# Interface replacements in a minibinder against a DUF4952 protein

The binder covers a largely nonpolar surface of a DUF4952 domain-containing protein from Burkholderiaceae, formed by short stretches of strand and the neighbouring loops. All structures and effects described here come from computational prediction, with no laboratory measurement.

Target sequence: MKWLVNAMLSCCLAVVSAGTTSHAGETSNVHAKTVQRQPSLACGNHCDERPEPPLSCGDYLKQIGRQHWKLTFLKCKPVMMDAPKIPGFEAIYRVDGSHLDEVDTWLTTWADWKRLRFSCCQWDAPEGFYRDKSGSEYIINMGADAYVNGHMIDQRKDFAKLPFAILTVTHYLYSP

Starting sequence of the 68-residue minibinder: MKKMTFEENKKEYERLLKKYRKMAKEAGDENALTMADLIEEMVVETGGNYERAVDILRKLIKVLEKQQ

Computed backbone of the complex, before any changes:
Amino acid sequence: MKWLVNAMLSCCLAVVSAGTTSHAGETSNVHAKTVQRQPSLACGNHCDERPEPPLSCGDYLKQIGRQHWKLTFLKCKPVMMDAPKIPGFEAIYRVDGSHLDEVDTWLTTWADWKRLRFSCCQWDAPEGFYRDKSGSEYIINMGADAYVNGHMIDQRKDFAKLPFAILTVTHYLYSP
Amino acid sequence: MKKMTFEENKKEYERLLKKYRKMAKEAGDENALTMADLIEEMVVETGGNYERAVDILRKLIKVLEKQQ
């Protein structure tokens, strides 16, 4: 978890402090509109009819057809899993607190995501997972600092009092 | 079957990393330059996993070539 906590702190202030994760295991929703690209493309020297995994930075939610209009794409950056050392790319999104419950629930409809839980002093969840039709795997995290202007926001009904949460979608370049 | 030795992989890694950095610099691609640094860190921290680095660099170079 050190990687995810550090990345979140870098991108969105101290959104996640000492993080806790729990409860993974639910499979992705099959509602996906994942359409494997047809091999009609003209390729230079070598045509691979299978879609290639993401090997560059980008807006991964847009690329896999899992956009939500209340997500703001901030940036994508290279990252490194700490143990084992595996480089990858991480797309970073902002979610306003007023839409956080909606986005949190929406993630469960297509990813193995357990929804945010409060643990002093943050909102987080176990890492989510999504595997697209090409077999590419994406690690999903979302979190928010629960300490706002000296007050602990510890109830889901009060999500609108959170300034924002950070959602990350990470693709590592190989599997351990 | 083209299995390379440890020293062959090390030499190829050094060549590909230099090539990737040059291509990234010419493209102004800061994310690619950072990825090159991360691959180098991976190689150092794994005690010289050059075979994995060569595989990754070949794929990344192919992506940069398609963008030019």

Binder helix 2 lies across the target's P78 to M80 and K85 to F89, while helix 3 meets target L55, L173 and Y174. Every replacement is made in the binder and compared with the parent sequence, the best design at that point.

## L38->E

Binder L38, in helix 2, rests on the target strand residues P78, V79 and M80. The L38->E variant's affinity is estimated to be far below that of the parent sequence. No reliable binding arrangement emerges, probably because burying a carboxylate against this nonpolar strand is costly.

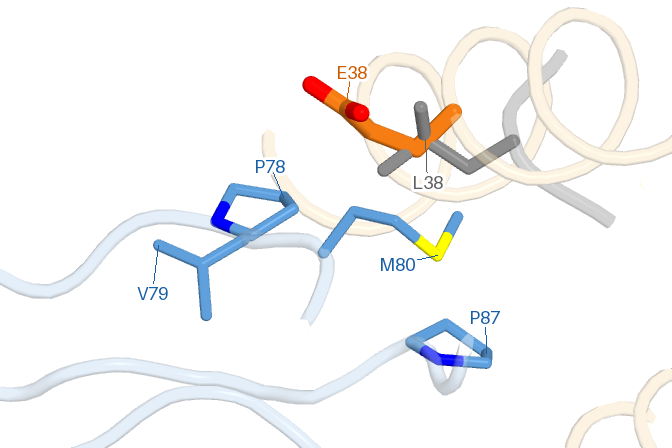
L38->E beside target P78, V79, M80 and P87, with the old side chain gray, the new one orange and target residues blue. Dashes in these pictures mark polar contacts in a single prediction; the text follows the consensus of the predictions, so the two can differ.

## L38->M

L38->M puts an unbranched hydrophobic side chain where leucine meets that strand. It is predicted to impair binding severely. Methionine still reaches target P78, V79 and M80, so the contacts do not explain the loss, although its flexibility may carry a cost.

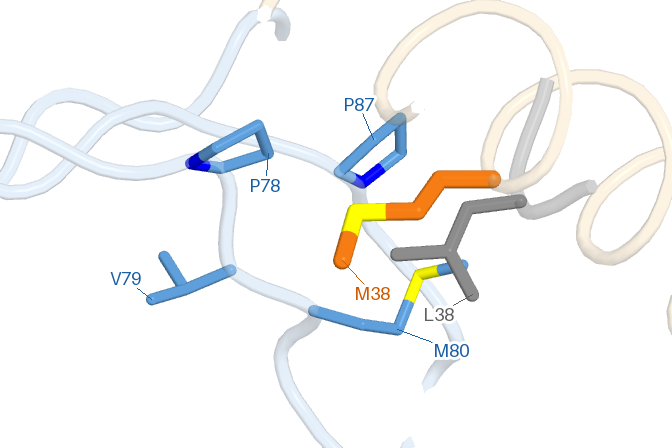
L38->M with target P78, V79, M80 and P87.

## I56->L

Binder I56, in helix 3, lies against the target loop residues L173 and Y174. With I56->L, the binder is expected to hold the target more firmly. The partners are unchanged, suggesting a subtle difference in fit or leucine's greater preference for helices. L56 enters the parent sequence.

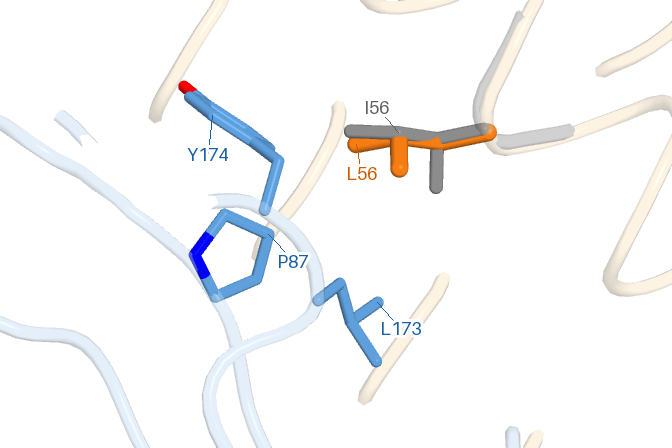
I56->L with target P87, L173 and Y174.

## R52->A

Binder R52, also in helix 3, leans on target Y174. The estimated affinity of R52->A is lower than that of the parent sequence. Alanine still touches the tyrosine, but presumably covers less of it and offers no charge to interact with the ring.

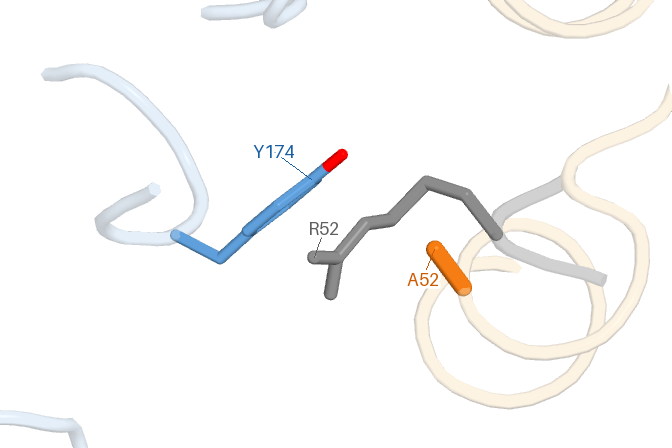
R52->A with target Y174.

## L38->M in the L56 background

L38->M is now made with L56 present, again replacing the leucine on target P78, V79 and M80. It weakens predicted binding, though less sharply than before. The same partners remain, which suggests that hydrophobicity alone is insufficient here.

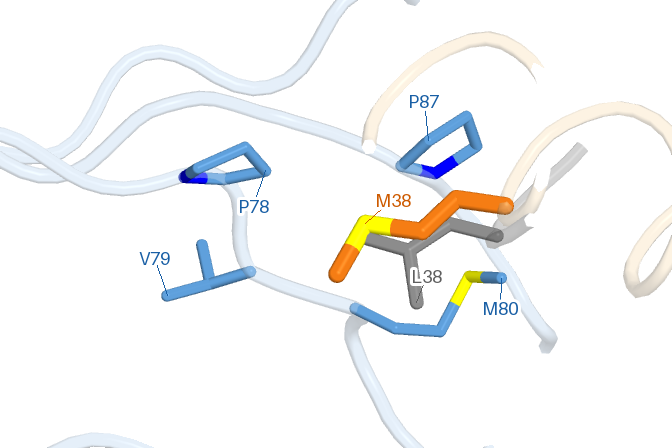
L38->M in the L56 background, with target P78, V79, M80 and P87.

## M35->H

Binder M35, in helix 2, nestles among target P87, G88, F89 and L173. With M35->H, the modelled hold on the target is much weaker. The complex cannot be placed with confidence, and a rigid, polar ring probably suits this nonpolar site poorly.

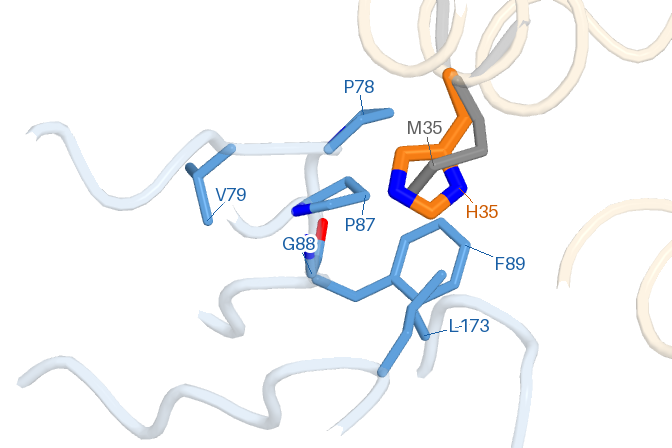
M35->H laid onto the earlier design's pose, with target P78, V79, P87, G88, F89 and L173.

## L56->K

Binder L56 contacts target L173 and Y174. The L56->K variant's computed affinity is close to that of the parent sequence. Lysine keeps both partners and hydrogen-bonds to the L173 backbone, which may offset the cost of its charge. Binder L38 also reaches target P87, and the backbone of binder R52 hydrogen-bonds to target Y174. L56 is retained.

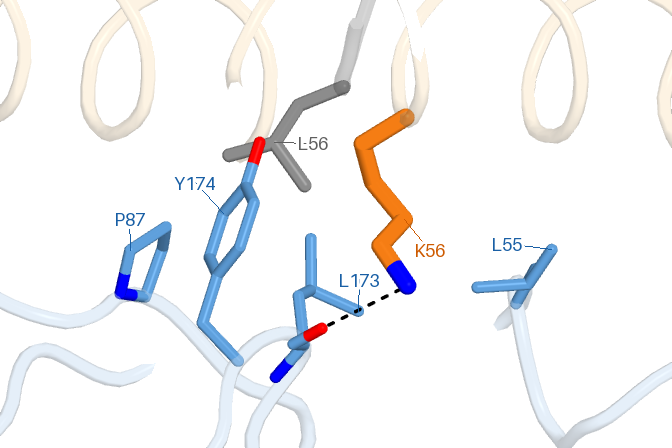
L56->K with target L55, P87, L173 and Y174.

## K59->F

Binder K59, in helix 3, lies along target L55. K59->F is predicted to damage binding greatly. Phenylalanine still touches L55, but the binder shifts and its L60 loses that same partner. The bulky ring appears to disturb the neighbouring packing.

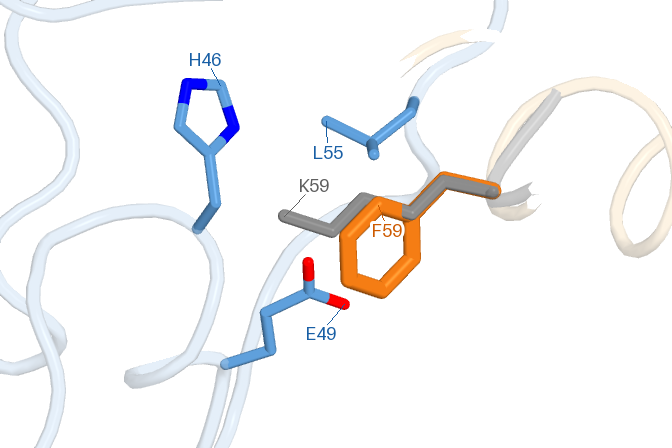
K59->F with the old binder laid onto the new pose, showing target H46, E49 and L55.

## V63->H

Binder V63, near the end of helix 3, also touches target L55. With V63->H, the binder is expected to grip the target more tightly. Histidine preserves this contact and adds a hydrogen bond to target S56, the likely source of the gain. H63 joins L56 in the parent sequence.

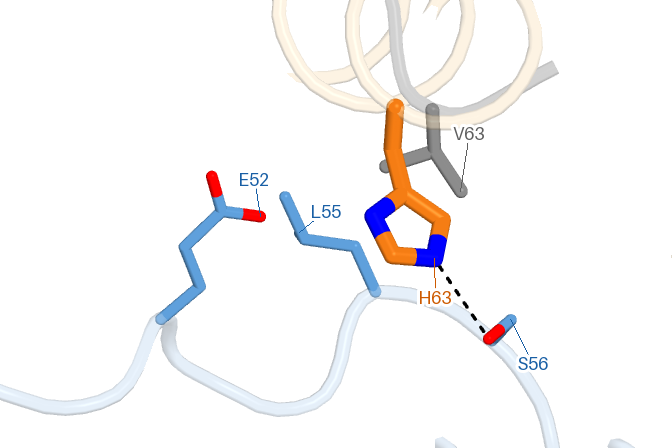
V63->H with target E52, L55 and S56.

## R52->K

R52->K exchanges the binder arginine on target Y174 for another basic residue. Its estimated affinity is similar to that of the parent sequence. Lysine keeps the contact, and comparison with alanine suggests that length, positive charge or both matter here. R52 stays.

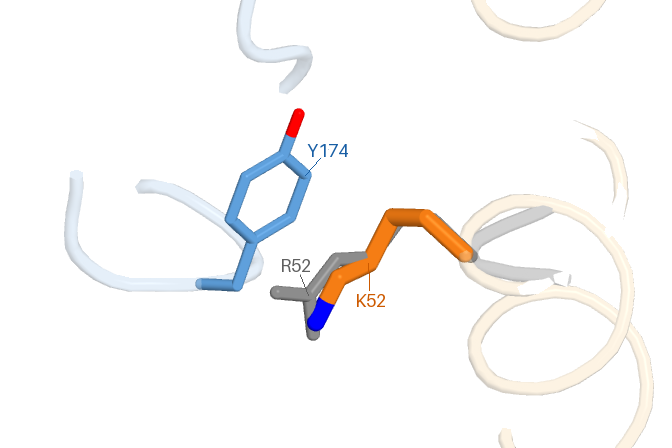
R52->K with target Y174.

## L38->I

L38->I moves the branch point of the binder side chain resting on target P78, V79 and M80. Predicted binding is essentially unchanged. Isoleucine keeps these partners and adds P87, while binder M35, M42 and L56 gain target P78, M80 and P87, respectively. However, binder E41 loses its salt bridge to target K85, and M42 leaves target Y174. These changes may cancel, and L38 is kept.

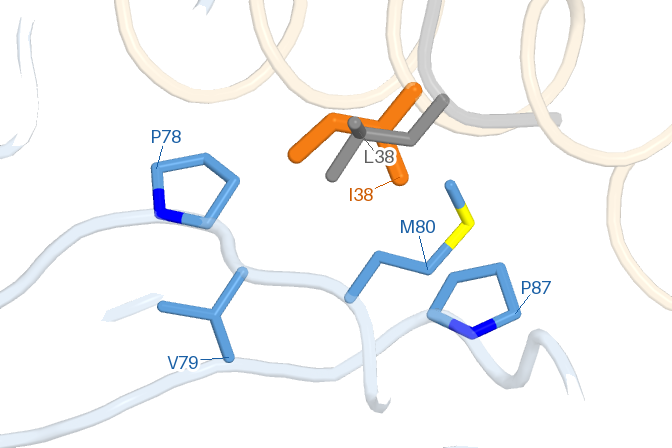
L38->I with target P78, V79, M80 and P87.

## L56->I

L56->I restores the binder's original residue against target L173 and Y174, now with H63 present. The modelled binder holds the target more firmly. Isoleucine additionally reaches target P87, which may explain the gain. Because the opposite exchange was favored earlier, the preference may depend on context or reflect variation between predictions. The parent sequence now carries I56 and H63.

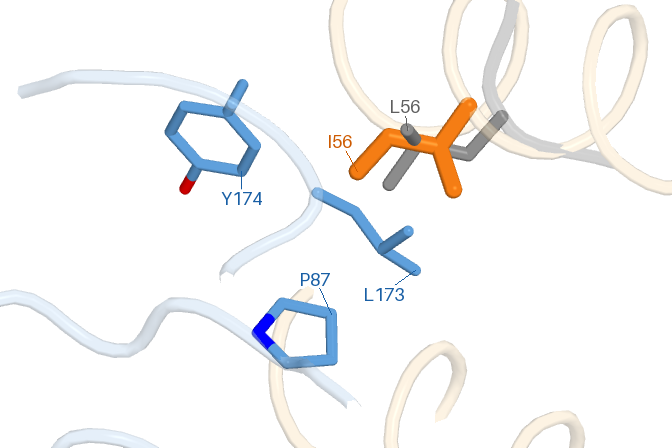
L56->I with target P87, L173 and Y174.

## L60->F

Binder L60, in helix 3, bridges target L55 and L173. The L60->F variant's affinity is estimated to be far lower than that of the parent sequence. Phenylalanine keeps both partners and binder L38 gains target P87, but binder N31 and K59 lose target C57 and L55, respectively. The hydrogen bond from binder H63 to target S56 also disappears. The larger ring probably pushes this target loop and the binder apart.

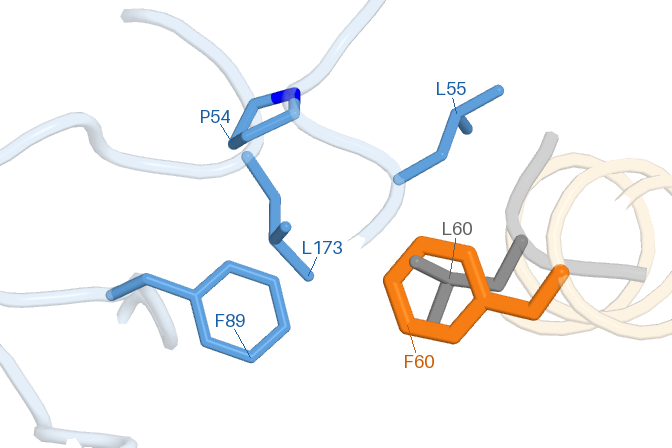
L60->F with target P54, L55, F89 and L173.

## E45->Q

Binder E45, in helix 2, lies against target K85. E45->Q has little effect on predicted binding. Glutamine maintains the contact, so a negative charge seems dispensable here. E45 is retained.

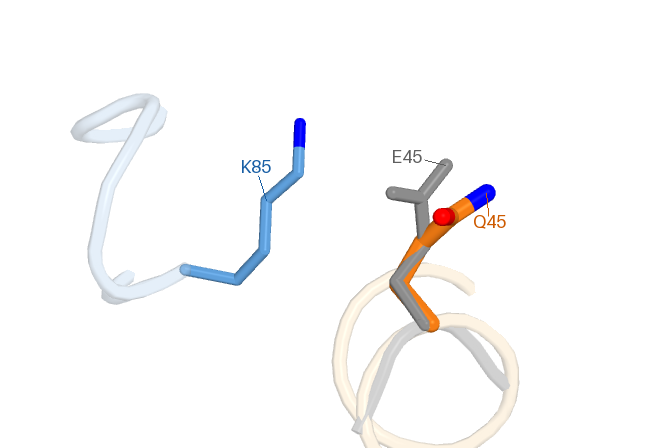
E45->Q with target K85.

## N31->Y

Binder N31, in helix 2, touches target C57 and P78 in the parent sequence. With N31->Y, the computed hold on the target is weaker. Both contacts persist, and binder R52 gains a hydrogen bond to the backbone of target K85. The contacts leave the decline unexplained, though tyrosine may be too bulky.

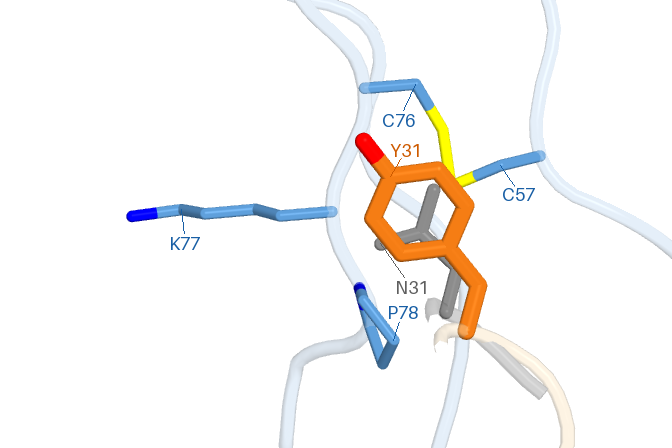
N31->Y with target C57, C76, K77 and P78.

## N31->D

N31->D turns the binder amide beside target C57 and P78 into a carboxylate. Its estimated affinity roughly matches that of the parent sequence. Aspartate keeps both contacts, suggesting that size matters more than charge here. N31 stays.

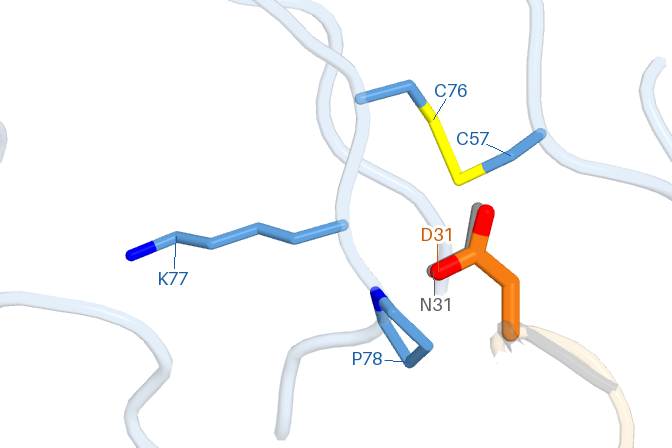
N31->D with target C57, C76, K77 and P78.

## L38->F

L38->F substitutes an aromatic ring for the binder leucine on target P78, V79 and M80. Predicted binding hardly moves. Phenylalanine meets the same residues, so this strand seems to accommodate a ring without rewarding it. L38 is retained.

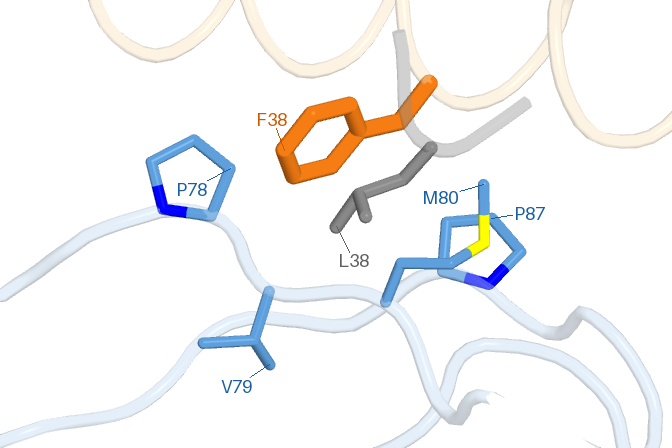
L38->F with target P78, V79, M80 and P87.

## What the target wants from a binder

The best design overall is the parent sequence established by L56->I: MKKMTFEENKKEYERLLKKYRKMAKEAGDENALTMADLIEEMVVETGGNYERAVDILRKLIKHLEKQQ

It differs from the start only by V63->H, yet is predicted to bind far better, with a confidently modelled interface.

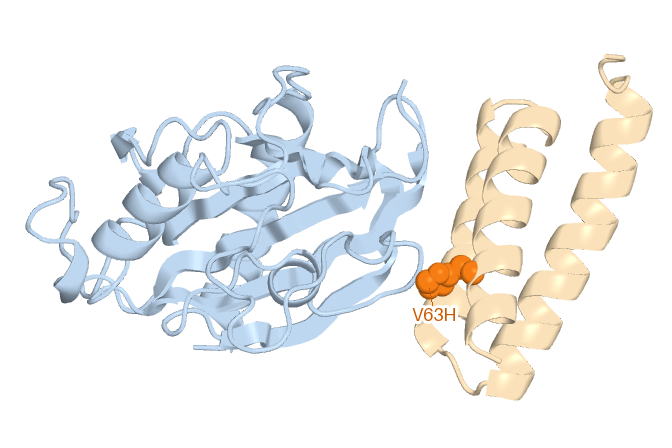
The whole final complex, with the target pale blue, the binder pale orange and the side chain that differs from the start as orange spheres.

The predictions favor a nonpolar core formed by binder positions 35, 38, 56 and 60. Methionine suits position 35, against target P87, G88, F89 and L173. Position 38 accepts leucine, isoleucine or phenylalanine over the target's P78 to M80 strand. Position 56 takes isoleucine or leucine against target L173 and Y174, and tolerates lysine, while leucine at 60 spans target L55 and L173. Binder T34, E41 and M42 also contribute contacts, but their preferences are untested.

Around this core, the predictions favor histidine at binder position 63, where it can hydrogen-bond to target S56, and a long basic side chain at 52 against target Y174. Lysine suits 59, a small polar residue suits 31, and either glutamate or glutamine serves at 45. They argue against glutamate or methionine at 38, histidine at 35, alanine at 52, and the large aromatic rings tried at 31, 59 and 60.